Target, a DUF4160 domain-containing protein: MPNYFTFLGLKLYFWSNEGNEPIHVHVAHGKPSLSSTKFWILSDGSCQQANNKGELSRKEIKLVTKFIVKNYDEICETWKDFYNLKEITFYK

Starting nanobody binder, numbered sequentially: QVQLVESGGGLVQAGGSLRLSCAASGRTSSLYSMGWFRQAPGKEREFVAVVTWNGESTDYAHSVKGRFTISRDNAKNTVYLQMNSLKPEDTAVYYCAVLNLLVPYDRPLYWGQGTQVTVSS

In silico complex, binder last:
């Protein structure tokens, strides 16, 4: 199992083989799984919660949202690096 | 753009200690962590230790746990690897690396040039 870091008790991560999708981040309480909460990264510098399958609390969602926005540029660069892409497709 | 410069490698007898340093320059990020990897001749590069940028979380390879300690100096933007109870099997080039918390440990973003550690019996 690949090792991932925990941020404030949560794991934020990119899933493998999703490079042809619009950029997004998964968030889970435990190890990465299919039951994760998903956030789309938007072209305007914001993010949008796509679902809450990971059952994050309202407080946790607020913290993750602020973290994503604060680190927007690097999240985008990390996505391109991770999937070896020249350009990012945004959900909107 | 992050540049990494390792130092502190050398020759030491088994049972001895060395302290490696890695100075980072360039942009910083709450997404970053810093770690050490090593590569012995004829072997693949392997994970040794990692610490988050804020210093709050660490992890170690099983082979070094209890003997090696990773730490950082917030003021100097520098990470250290204290290596105690060294064994000949620890002989390798040690590489400093920057990792991103969004990706697995085995895919660092930036690498240093490496510093040689040689442990004689």
């Amino acid at each position: 199992m690949p090792n991932y870091f925990t941020f404030l008790g949560l794991k934020l991560y990119f899933w493998s083989n999703e490079g042809n999708e619009p950029i997004h981040v998964h968030v889970a309480h435990g190890k990465p799984s299919l039951s994760s909460t998903k956030f789309w990264i938007l072209s305007d510098g914001s993010c949008q919660q796509a679902n809450n399958k990971g059952e994050l609390s309202r407080k946790e969602i607020k913290l993750v949202t602020k973290f994503i926005v604060k680190n927007y540029d690097e999240i985008c660069e990390t996505w391109k690096d991770f999937y070896n892409l020249k350009e990012i497709t945004f959900y909107k | 753009q992050v540049q990494l410069v390792e130092s502190g490698g050398g020759l030491v007898q088994a049972g001895g200690s060395l302290r490696l340093s890695c100075a980072a320059s360039g942009r910083t990020s709450s997404l970053y962590s810093m770690g050490w990897f090593r590569q012995a001749p004829g072997k693949e590069r392997e994970f040794v230790a990692v610490v988050t940028w804020n210093g709050e979380s660490t992890d170690y390879a099983h082979s070094v746990k209890g003997r090696f300690t990773i730490s950082r100096d917030n003021a100097k933007n520098t990470v250290y690897l204290q290596m105690n109870s060294l064994k000949p099997e620890d002989t390798a080039v040690y590489y400093c690396a920057v990792l991103n918390l969004l990706v697995p440990y085995d895919r660092p973003l930036y690498w240093g040039q490496g510093t040689q550690v040689t442990v004689s019996s």

All structures and binding changes here are computational predictions, not experimental observations.

## Design 1

Q: What does L101K, in the binder's CDR3 loop, do?

A: Predicted affinity falls sharply. Leu101 rests against the target's Phe5, and with lysine no reliable pose emerges. A charge is probably unwelcome beside that aromatic ring. The starting design remains the incumbent, the best so far.

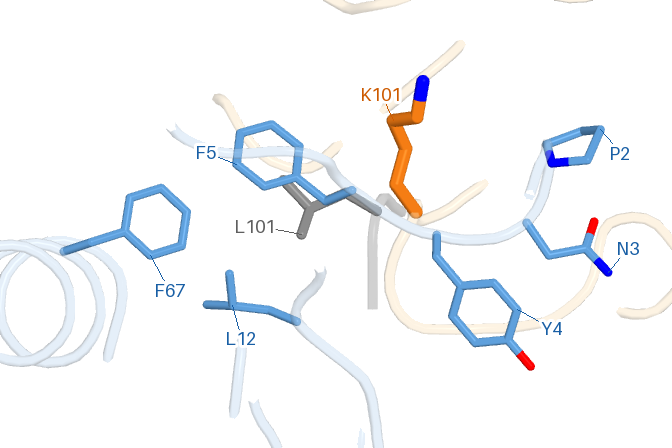
L101K near target Phe5, Leu12 and Phe67, with the old side chain gray, the new one orange and target residues blue. Each close-up shows one of several predicted models, with close polar atoms joined by dashes; a bond that most other predictions lack is treated as absent in the text.

## Design 2

Q: How does L102V, next along CDR3, fare?

A: It is a far poorer predicted binder. Leu102 nestles against target Leu12, Phe14 and Ile75 and shares a backbone hydrogen bond with Phe14. The variant cannot be placed confidently, but the shorter, beta-branched valine plausibly fits this hydrophobic site badly.

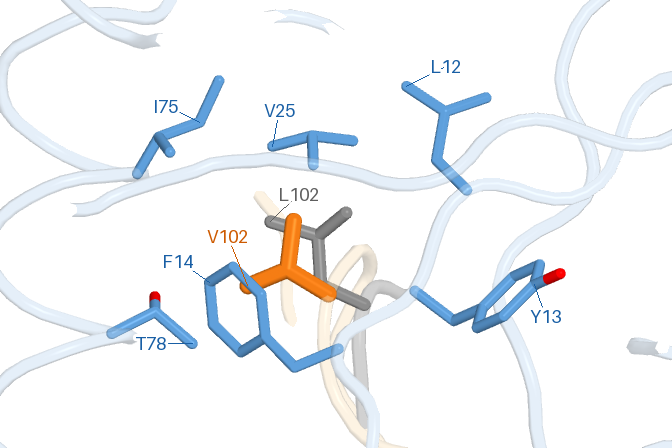
L102V among target Leu12, Phe14 and Ile75.

## Design 3

Q: What follows from combining T28S and L31E in CDR1 with P104V in CDR3?

A: Predicted binding is much weaker, with no dependable pose. In the incumbent, Thr28 has no steady contact, Leu31 touches target Phe67, Asn71, Glu74 and Ile75, and Pro104 meets target Pro2 and Tyr4. A glutamate near Glu74 could be repelled, though the swaps cannot be judged separately.

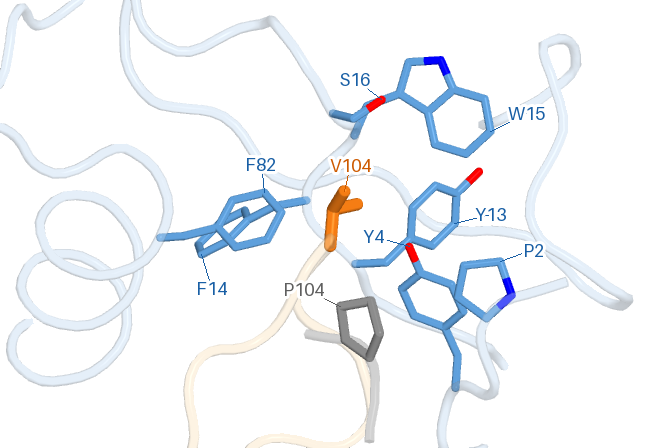
P104V laid onto the earlier pose, near target Pro2 and Tyr4.

## Design 4

Q: What is the effect of V50I in CDR2?

A: Predicted affinity is about the same, so Val50 stays. Valine touches target Phe5, whereas the larger isoleucine makes no consistent contact, which suggests that this contact contributes little.

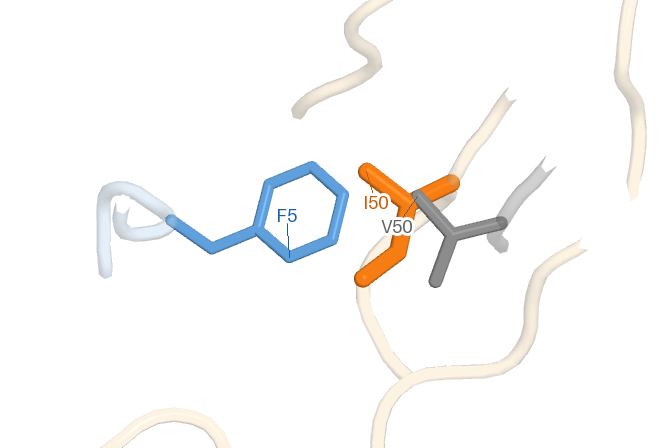
V50I beside target Phe5.

## Design 5

Q: How do R27Q, V50A and Y105G, one in each CDR, work together?

A: The design is far inferior by the score, and its pose is uncertain. The swaps remove Arg27's salt bridge to target Glu74, shorten Val50 beside target Phe5, and delete the Tyr105 ring that lies against target Asn3 and Phe5. Any of these losses could contribute.

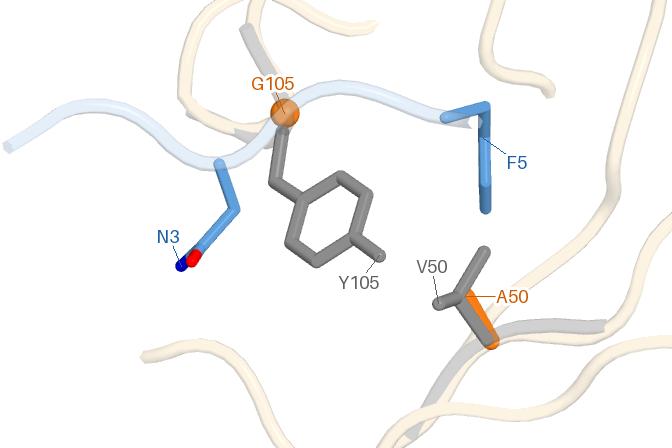
Y105G and V50A laid onto the earlier pose, near target Asn3 and Phe5.

## Design 6

Q: What happens with Y32R in CDR1?

A: Predicted affinity rises greatly, making this the incumbent. Tyr32 only grazes target Glu74, but Arg32 lies against Glu77 and forms a salt bridge with Asp81. Its positive charge appears to suit this acidic target helix. The pose also shifts: binder Ser33 takes over bonding to Glu74 from Arg27 and Ser29, and binder Thr52 replaces Leu31 against target Phe67.

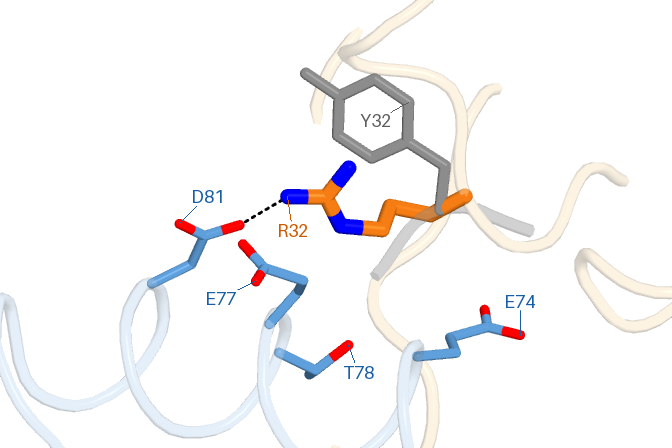
Y32R near target Glu74, Glu77 and Asp81, with the old binder laid onto the new pose.

## Design 7

Q: What do N54R, S57G and D59E do in CDR2?

A: The predicted effect is roughly neutral, and the incumbent stands. Arg54 loses Asn54's hydrogen bonds to target Lys70 and Asn71, and Gly57 gives up most of Ser57's contact with target Phe67. Glu59 keeps Asp59's contacts with target Phe5 and Thr6 and adds a hydrogen bond to Thr6. Gains and losses may cancel.

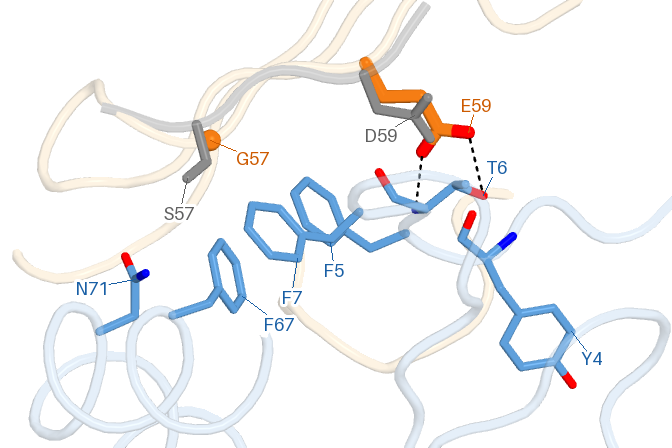
D59E and S57G near target Phe5, Thr6 and Phe67.

## Design 8

Q: How does N100H in CDR3 compare with the incumbent?

A: It is a poorer predicted binder. His100 keeps Asn100's contact with target Thr78 and adds hydrogen bonds to Thr78 and Glu74. However, the pose moves, breaking binder Ser33's bonds to Glu74 and parting binder Thr52 from target Phe67. The new bonds seem not to repay those losses.

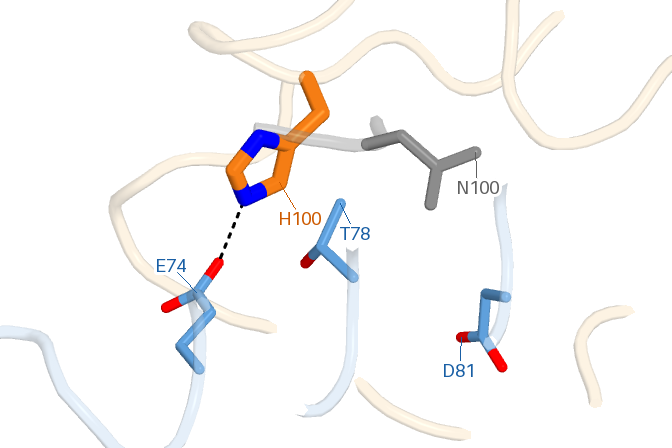
N100H near target Glu74, Thr78 and Asp81.

## Design 9

Q: What comes of S57L in CDR2 with V103L and P104L in CDR3?

A: Predicted binding is far weaker, and no convincing pose is found. Ser57, Val103 and Pro104 sit against target Phe67, Phe82 and Tyr4, respectively. Leucines might crowd these sites, or losing proline might loosen the loop, but no single swap can be blamed.

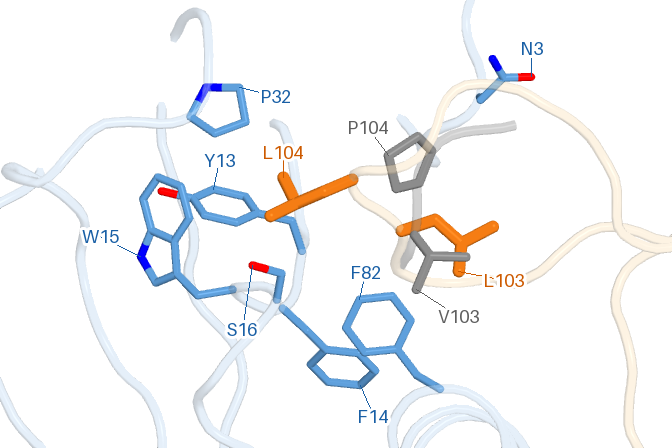
V103L and P104L near target Asn3, Trp15 and Phe82.

## Design 10

Q: How does the isomeric CDR3 swap L102I fare?

A: The predicted effect is strongly negative. Ile102 touches the same target residues as leucine (Leu12, Tyr13, Phe14, Val25 and Ile75) but loses the backbone hydrogen bond with Phe14. Binder Asp59 also loses its bond to target Thr6. Together with L102V, this suggests that branching next to the backbone fits poorly here.

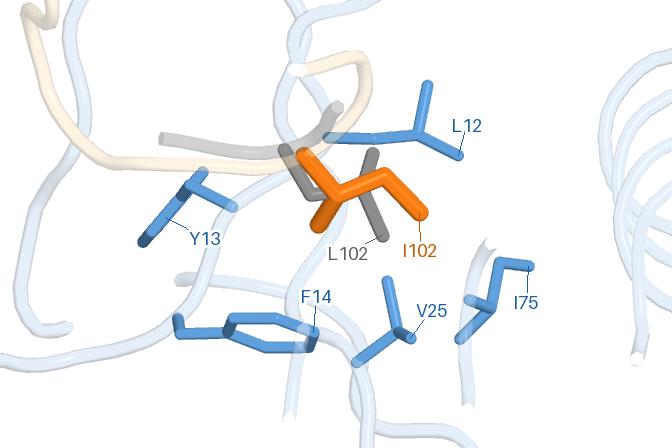
L102I among target Leu12, Tyr13, Phe14, Val25 and Ile75.

## Design 11

Q: What results from S57F in CDR2 with N100Q and Y105R in CDR3?

A: The design is a better predicted binder and becomes the incumbent. Where Ser57 meets only target Phe67, Phe57 also reaches Phe5, Phe7, Lys70 and Asn71. Gln100 stays on target Thr78. Arg105 keeps the backbone pairing with target Asn3 and bonds to Tyr4's backbone, but gives up tyrosine's contacts with Phe5. Filling the aromatic patch is a plausible explanation, although S57F is not tested alone.

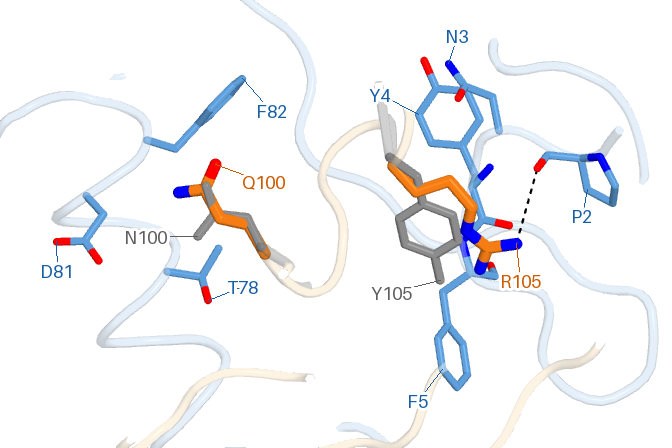
Y105R and N100Q near target Asn3, Tyr4 and Thr78.

## Design 12

Q: What does R32L do in CDR1?

A: Predicted affinity falls steeply. Arg32 now forms salt bridges with target Glu77 and Asp81, while leucine merely brushes Glu74. New hydrogen bonds elsewhere do not rescue the design, supporting the idea that this position needs positive charge.

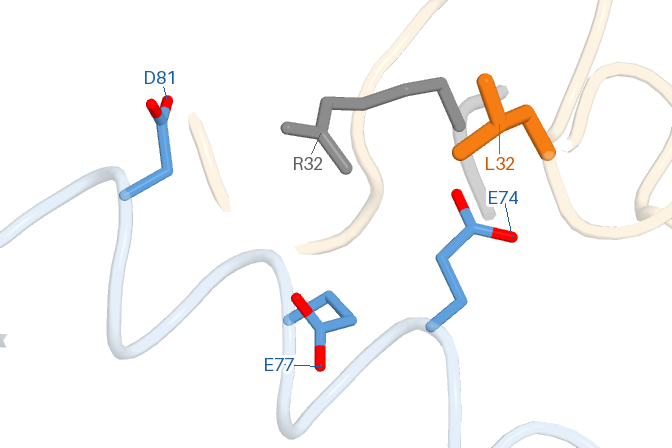
R32L near target Glu74, Glu77 and Asp81.

## Design 13

Q: How does R32I in CDR1 combine with L102F and V103T in CDR3?

A: This is a much poorer predicted binder, without a trustworthy pose. Ile32 cannot make arginine's salt bridges, Phe102 may overfill leucine's site, and Thr103 brings a hydroxyl to where valine meets target Phe82. Their separate shares are unknown.

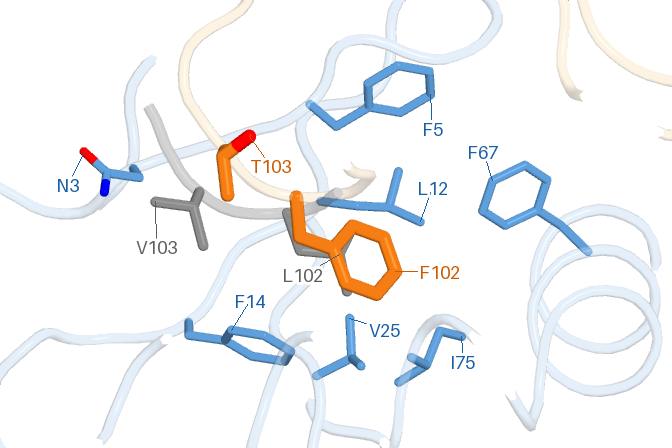
L102F and V103T near target Leu12, Phe14 and Ile75.

## Design 14

Q: What is the result of R32H, T52V and R105K, one in each CDR?

A: The design is inferior by the score. His32 replaces the salt bridges with a hydrogen bond to target Asp81. Val52 touches target Phe7 instead of Phe5. Lys105 keeps the pairing with target Asn3 and touches Phe5, but loses the bond to Tyr4. Histidine's mostly neutral ring is a likely contributor, given the R32L result.

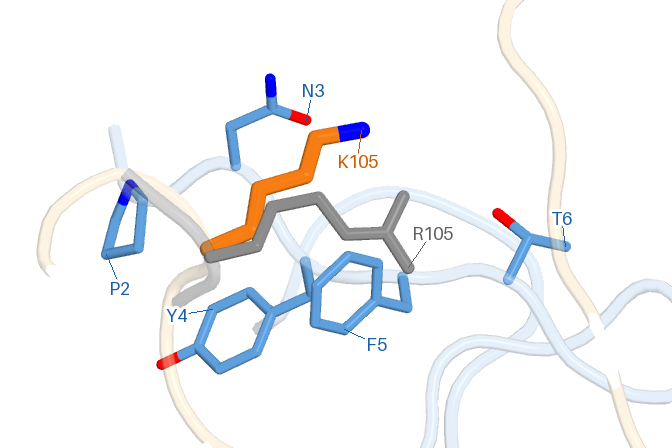
R105K near target Asn3, Tyr4 and Phe5.

## Design 15

Q: What happens when L31A in CDR1 and F57L in CDR2 accompany R105K?

A: Predicted binding is much weaker. Ala31 touches target Asp73 and Glu74 rather than Asp73 and Glu77, and Lys105 behaves as before. Leu57 retains only target Phe67 from phenylalanine's broad patch, while binder Thr52 and Asp59 lose contact with target Phe5. Poorer coverage of the aromatic patch may be responsible, but the swaps are not isolated.

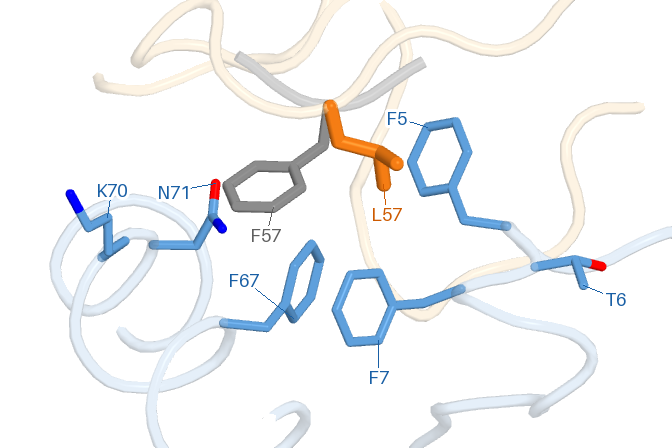
F57L near target Phe5, Phe7 and Phe67.

## Design 16

Q: How does S33R in CDR1 fare?

A: It is far inferior by the score. Arg33 trades serine's hydrogen bonds to target Glu74 for a salt bridge. The pose shifts, costing binder Arg32 its bridge to target Asp81 and binder Leu31 its contacts with target Asp73 and Glu77. The long side chain apparently displaces its neighbours from the helix.

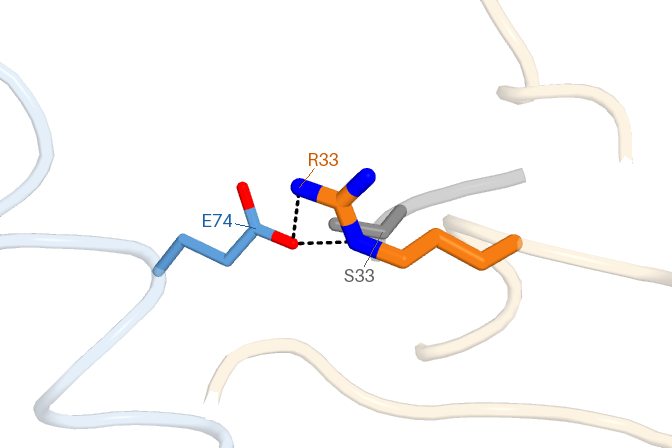
S33R beside target Glu74.

## Design 17

Q: What does D106N in CDR3 do?

A: Predicted binding is essentially unchanged, so the incumbent stays. Asp106 has no stable target contact and asparagine only skims target Asn3, so this charge probably matters little.

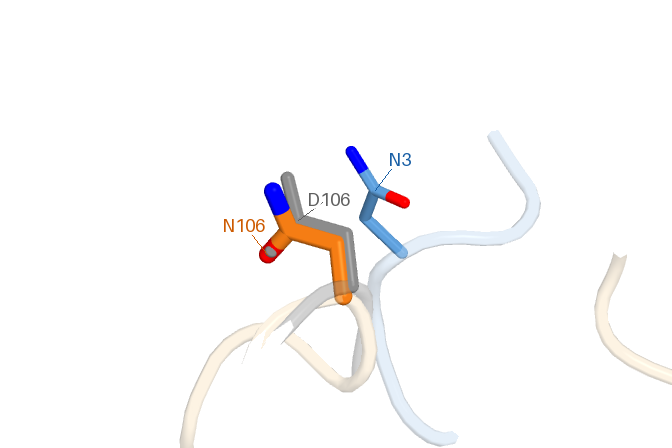
D106N beside target Asn3.

## What the predictions favor

The overall best is design 11, a far better predicted binder than the start, carrying Y32R, S57F, N100Q and Y105R.

Final sequence: QVQLVESGGGLVQAGGSLRLSCAASGRTSSLRSMGWFRQAPGKEREFVAVVTWNGEFTDYAHSVKGRFTISRDNAKNTVYLQMNSLKPEDTAVYYCAVLQLLVPRDRPLYWGQGTQVTVSS

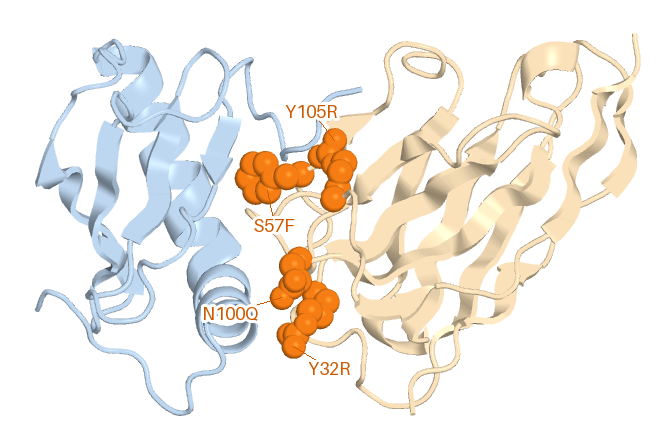
The final complex, with the target pale blue, the binder pale orange and side chains that differ from the start as orange spheres.

Against the target's acidic helix, the predictions favor arginine at binder position 32, reaching Glu77 and Asp81, and a small hydrogen-bonding serine at 33, facing Glu74. They favor leucine at 101, against target Phe5 and Phe67, and at 102, where the side chain fills a hydrophobic site while the backbone pairs with target Phe14. Phenylalanine at 57 appears to suit the aromatic patch, although its benefit is seen only alongside Gln100 and Arg105. Binder positions 50 and 106 tolerate the conservative swaps tried alone.

The predictions disfavor removing the charge at 32, adding one at 101, and beta-branching at 102. They also caution against swaps such as S33R and N100H, which gain a local bond while shifting the binder off its existing contacts.